Mutations in an antibody Fv directed at a GIY-YIG domain-containing protein

The site on this GIY-YIG domain-containing protein posed a mixed chemical problem. Its helices, strands and loops placed hydrophobic side chains among lysines, arginines and glutamates, so a binder had to cover nonpolar surface while accommodating charges and exposed backbone. All structures and binding effects described here were computed rather than measured, and they may be mistaken.

Target sequence: MEEFVVYILYSEKFNKNYTGFTSNLIERFKSHNRLEAKGYTLKFRPWKVIHLEFFNSKSEAMKREKYLKTGIGREFIKDLIQKL

Starting Fv: VH: EVQLVESGPALVKPTQTLTLTCSFSGFSLSIPSYFVSWIRQPPGKALEWLALIGNLLGRKYITYSSSLKTRLTISKDTSKSQVVLTMTNMDPVDTATYYCARTTLYFGDDFFTIDLWGRGTLVTVSS VL: QPVLTQPPSASGTPGQRVTISCSGSSSNIGRNGVSWYQQVPGTAPKLLIYGNNNRPSGVPDRFSGSKSATSASLAISGLQSEDEADYYCAAWDNSLSPSWVFGGGTKLTVL

Numbering is sequential along each chain. Binder residues are labelled heavy or light, and unlabelled residues belong to the target. In the starting model, heavy CDR-H1 lay along the strand from Lys48 to Leu52, CDR-H2 covered the helix bearing Phe29, and CDR-H3 reached Trp47 and nearby loops. Each step mutated the incumbent, the best design up to that point.

In the first step, the heavy D109Y variant was predicted to bind about as strongly as the starting design, which remained the incumbent. Heavy Asp109, in CDR-H3, had formed salt bridges with Arg34 and Arg45, whereas the tyrosine rested against Arg45. Aromatic contact with arginine may have offset the lost charge pairing.

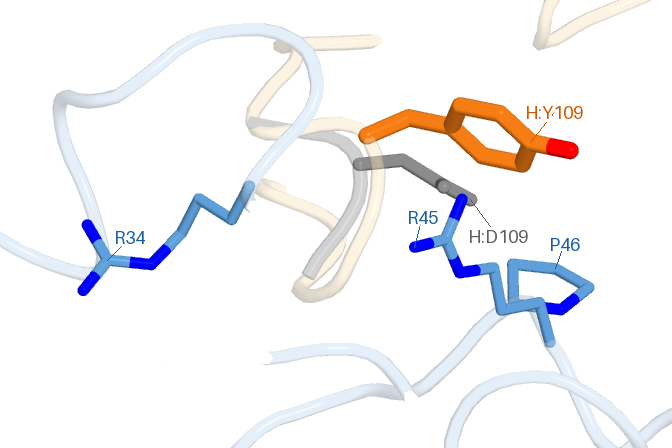
Heavy D109Y is shown with target Arg34, Arg45 and Pro46, with the old side chain gray, the new one orange and target residues blue. In every panel, a dashed line is a polar contact in that particular model; some don't hold up in repeat predictions, and the text doesn't count them.

In silico, the affinity of the heavy T103V variant was on par with the incumbent's, and the mutation was set aside. Neither side chain at this CDR-H3 position kept contact with the target, which may explain why the hydroxyl was dispensable. Light Arg31 gained a backbone hydrogen bond to Arg34 without evident benefit.

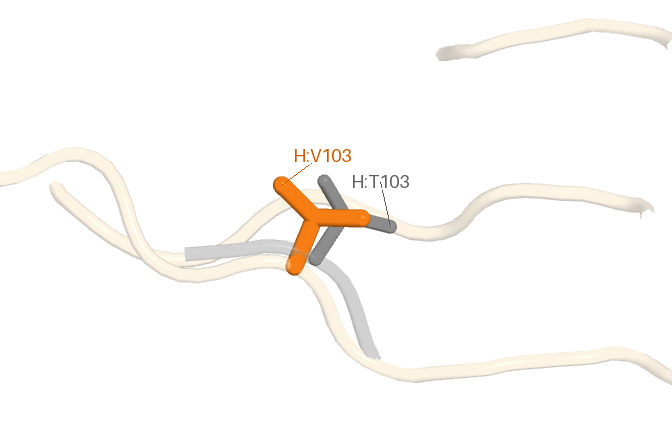
Heavy T103V is shown, with no target residue near enough to draw.

The binder with heavy L56Y was expected to bind about as avidly as the incumbent and was not retained. Like the leucine, the CDR-H2 tyrosine lay against Phe29, and it added a hydrogen bond to that residue's backbone. Such a bond may only have replaced one to water.

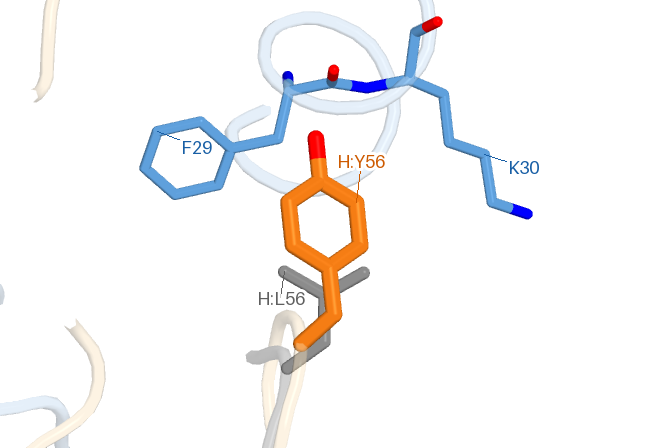
Heavy L56Y is shown with target Phe29 and Lys30.

Heavy G108P was a predicted gain for binding, and the variant became the incumbent. The CDR-H3 glycine had only grazed Arg34, Leu35 and Arg45, while the proline settled against Ala37 and Arg45. Its ring plausibly stiffened the loop and supplied compact nonpolar surface, outweighing the loss of the salt bridge from heavy Asp109 to Arg45.

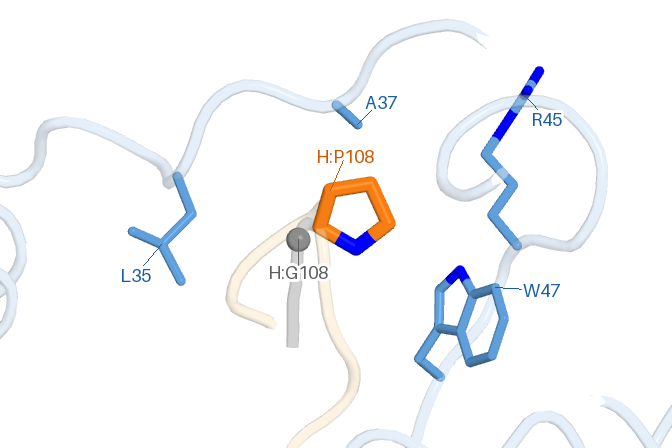
Heavy G108P is shown with target Leu35, Ala37, Arg45 and Trp47.

For heavy P108F, the computed result was a loss of binding, so the proline stayed. The phenylalanine kept the Ala37 contact, left Arg45 and reached Leu9, Leu35, Glu36, Thr41 and Trp47. Heavy Leu57 and heavy Phe107 also gained packing, but heavy Asp109 lost its salt bridge to Arg34. Broader contact apparently did not repay that loss and the loss of proline's constraint.

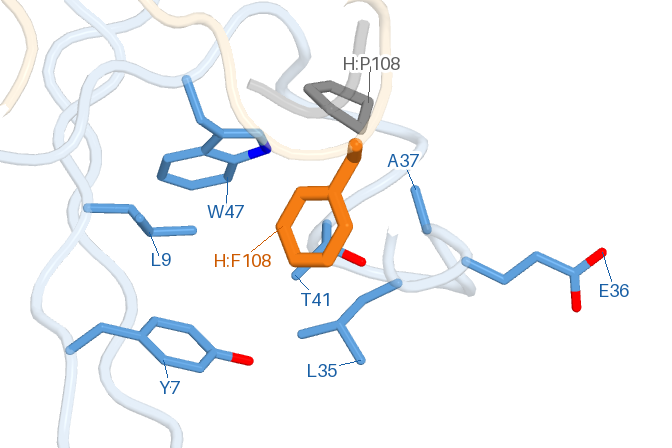
Heavy P108F is shown with target Tyr7, Leu9, Leu35, Glu36, Ala37, Thr41 and Trp47.

Carrying heavy Y34F/L56I/Y106F/P108T, the Fv was modelled as a far weaker binder than the incumbent, which stood. The mutations removed the hydroxyl through which heavy Tyr34 bonded to Lys48, reshaped the side chain on Phe29, altered the ring on Pro46 and Lys48, and replaced the proline. No reliable complex emerged, so the new contacts were unknown and no single mutation could be blamed.

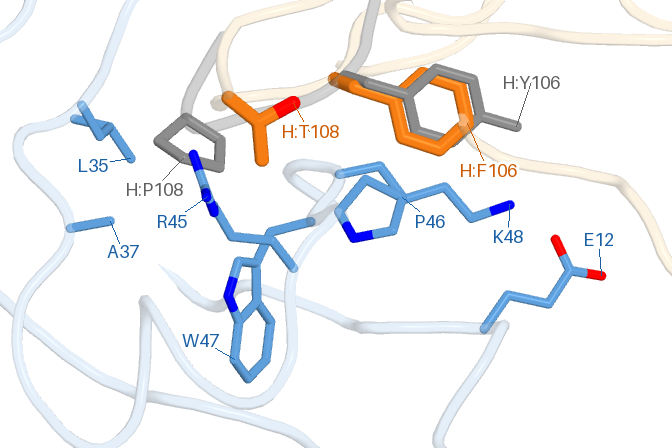
Heavy P108T and Y106F are shown with target Glu12, Leu35, Ala37 and Arg45 through Lys48.

The variant combining heavy I31H/L57A/P108L with light R31S was predicted to bind less strongly and was discarded. Heavy Ile31 had packed against Leu84, but the histidine only brushed that area. Heavy Ala57 kept Ile26 and exchanged Leu25 for Phe54, heavy Leu108 reached toward Leu9 and Trp47, and light Ser31 preserved the backbone hydrogen bond to Arg34. Heavy Ser33 lost its packing on the target strand and its backbone pairing with Val49, a plausible cost that could not be assigned to one mutation.

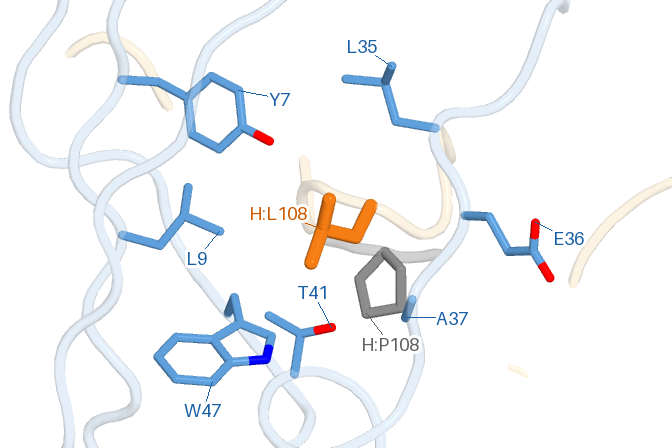
Heavy P108L is shown with target Tyr7, Leu9, Leu35, Glu36, Ala37, Thr41 and Trp47.

In silico, the affinity of the heavy T104Y variant declined sharply, and the threonine was kept. Both side chains at this CDR-H3 position lay against Lys48. With tyrosine present, however, heavy Tyr34 lost its hydrogen bond to that lysine and heavy Ser33 lost its packing there. The large ring probably crowded the arrangement around Lys48, and new contacts with Ile26, Phe29 and Arg34 did not compensate.

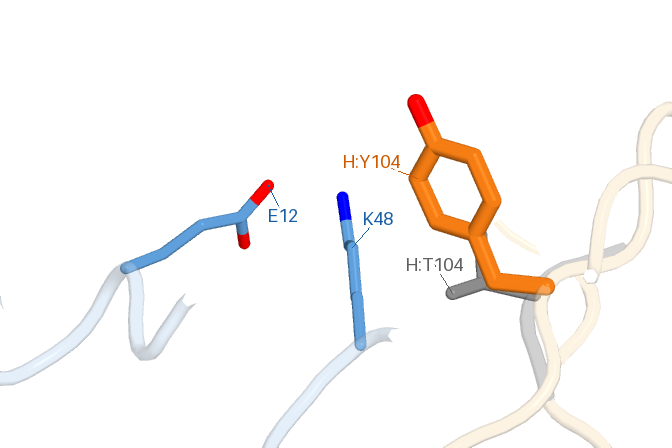
Heavy T104Y is shown with target Glu12 and Lys48.

The binder with heavy D110T was expected to bind more avidly and became the incumbent. The CDR-H3 aspartate had rested on Phe29, and the threonine kept this contact while adding a hydrogen bond to the Asn33 backbone. A neutral side chain probably suited the aromatic neighbor better than a carboxylate. Elsewhere, heavy Pro108 formed a backbone hydrogen bond with Leu35, heavy Tyr106 bonded to Glu12, and heavy Arg59 met Ile26.

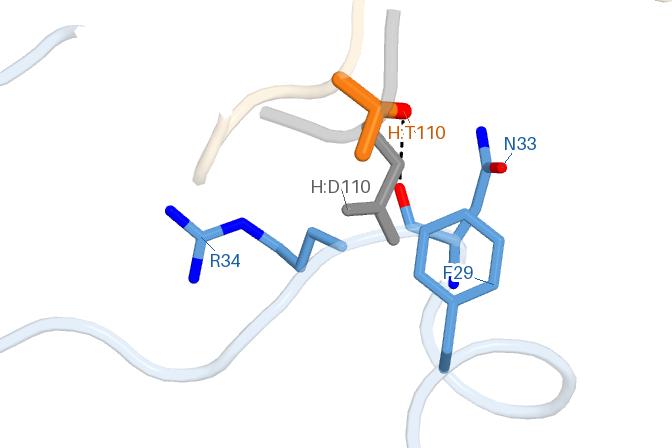
Heavy D110T is shown with target Phe29, Asn33 and Arg34.

Light Y50T was a predicted loss for binding and was not adopted. This framework tyrosine had only skimmed Glu12 and Pro46, and the threonine made no lasting contact. The hydrogen bond from heavy Tyr106 to Glu12 also disappeared, suggesting that the light-chain ring helped position that CDR-H3 residue.

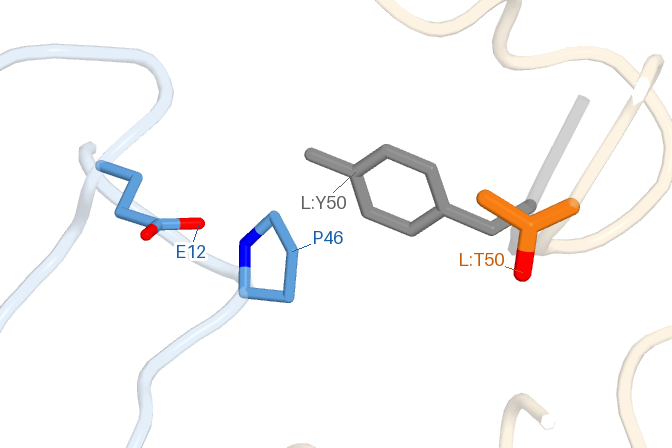
Light Y50T is shown with target Glu12 and Pro46.

For heavy P32L/G58N/Y106W/P108L, the computed result was a large loss, leaving the incumbent in place. Heavy Leu32 kept His51 and Leu52 but gave up Val49 and Ile50, while heavy Asn58 leaned on Phe54, which the glycine had scarcely reached. Heavy Trp106 added packing on Trp47 but lacked the Glu12 hydrogen bond, and heavy Leu108 lacked the backbone bond to Leu35. The Fv shifted on the target, breaking heavy Ser33's pairing with Val49 and heavy Arg59's salt bridge with Glu3. Removing both prolines may have loosened the loops, although the individual effects were not separated.

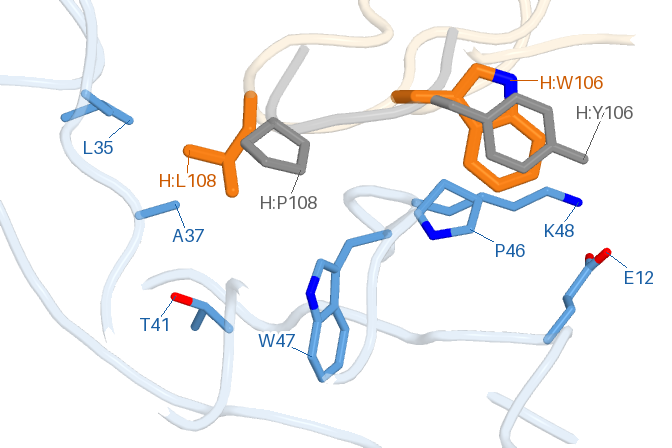
Heavy P108L and Y106W are shown with target Glu12, Leu35, Ala37, Thr41 and Pro46 through Lys48.

Carrying heavy Y34F/L57D/F107N/P108K, the Fv was expected to be a much weaker binder, and the incumbent again stood. The variant could not be placed on the target with confidence. Heavy Leu57 had covered Leu25 and Phe29, and heavy Phe107 had covered Phe29, Leu35 and Val49, so their polar replacements were likely poor matches. The new lysine replaced a residue beside Arg45, and the hydroxyl bonding to Lys48 was gone. Any of these changes could have contributed.

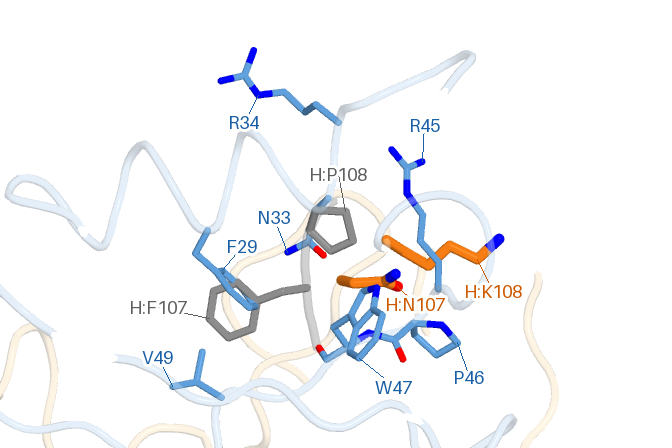
Heavy F107N and P108K are shown with target Phe29, Asn33, Arg34, Arg45, Pro46, Trp47 and Val49.

The light R31S variant was predicted to bind about as strongly as the incumbent and was not carried forward. By this stage the CDR-L1 arginine had no persistent target contact, and the serine made none. This suggested that the earlier loss involving light R31S arose from the accompanying heavy mutations.

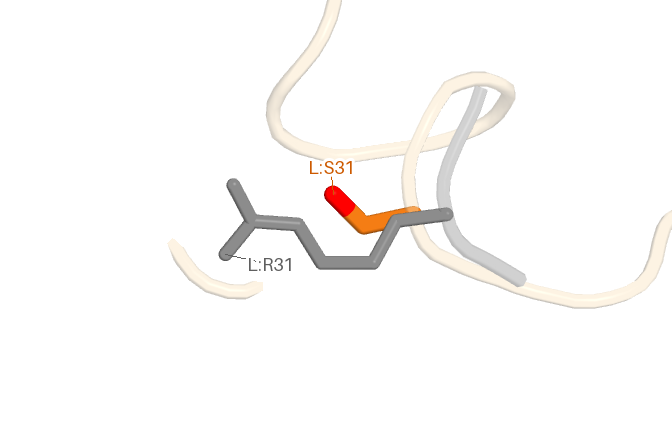
Light R31S is shown, with no target residue near enough to draw.

In silico, the affinity of the heavy I31M variant declined, so the isoleucine remained. The CDR-H1 methionine kept the Leu84 contact and extended to Lys48 and Ile50. These contacts did not explain the loss, although a flexible side chain may have cost more to order than the branched isoleucine.

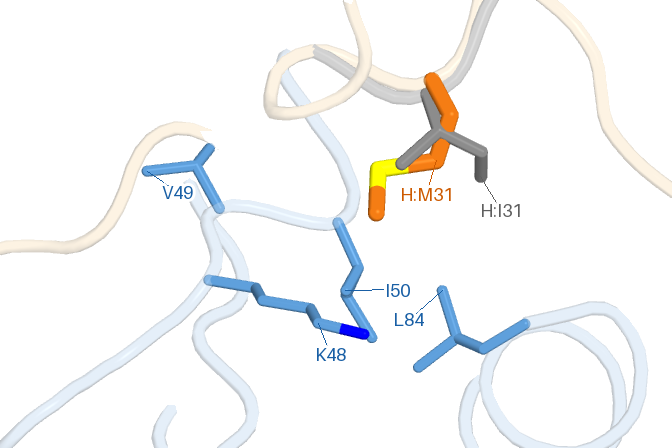
Heavy I31M is shown with target Lys48, Val49, Ile50 and Leu84.

The binder with heavy V36I/L105V/F107Y and light W100Y was expected to bind more avidly and became the incumbent. Heavy Tyr107 preserved the phenylalanine's packing against Phe29, Leu35 and Val49 and its backbone bond with Trp47. Heavy Val105, like the leucine, only grazed Trp47 and Lys48, and the other mutated positions had no sustained target contact before or after. Heavy Leu57 lost its contact with Leu25. The contacts did not account for the gain, and no mutation could be credited alone.

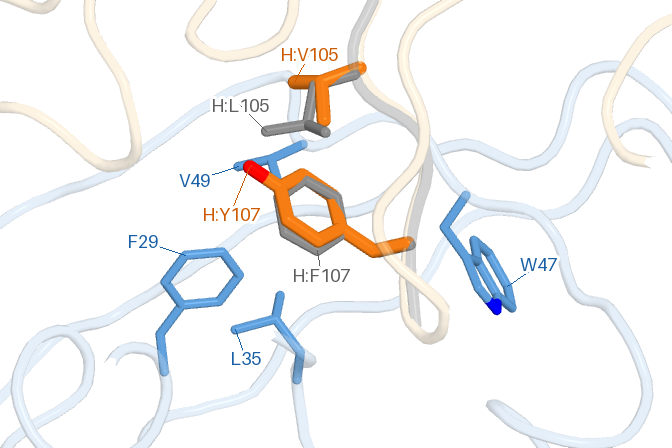
Heavy F107Y and L105V are shown with target Phe29, Leu35, Trp47 and Val49.

The best design overall thus carried heavy V36I/L105V/F107Y/G108P/D110T and light W100Y. It had a confidently modelled interface and was predicted to bind far better than the starting Fv.

Final Fv: VH: EVQLVESGPALVKPTQTLTLTCSFSGFSLSIPSYFISWIRQPPGKALEWLALIGNLLGRKYITYSSSLKTRLTISKDTSKSQVVLTMTNMDPVDTATYYCARTTVYYPDTFFTIDLWGRGTLVTVSS VL: QPVLTQPPSASGTPGQRVTISCSGSSSNIGRNGVSWYQQVPGTAPKLLIYGNNNRPSGVPDRFSGSKSATSASLAISGLQSEDEADYYCAAWDNSLSPSYVFGGGTKLTVL

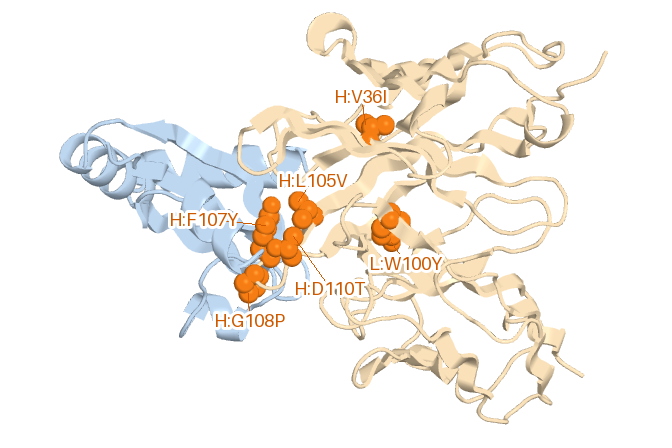
The final complex is shown with the target pale blue, the binder pale orange and side chains that differ from the start as orange spheres.

The predictions favored a binder that paired with the target's backbone, through heavy Ser33 at Val49, heavy 107 at Trp47 and heavy 108 at Leu35. In CDR-H3 they favored an aromatic ring at heavy 107, proline at heavy 108 and a small, neutral hydrogen-bonding residue at heavy 110. The best design surrounded Lys48 with heavy Tyr34, a compact heavy Thr104 and heavy Tyr106, which joined light Tyr50 in bonding to Glu12. Heavy Ile31 and Pro32 covered the strand and Leu84, while heavy Leu56 and Leu57 covered the helix around Phe29. Tyrosine was tolerated at heavy 56 and 109. The changes to avoid were bulk at heavy 104, larger side chains in place of heavy Pro108, methionine at heavy 31, shortening of light Tyr50 and, less certainly, polar residues at heavy 57 and 107 or loss of the heavy Tyr34 hydroxyl.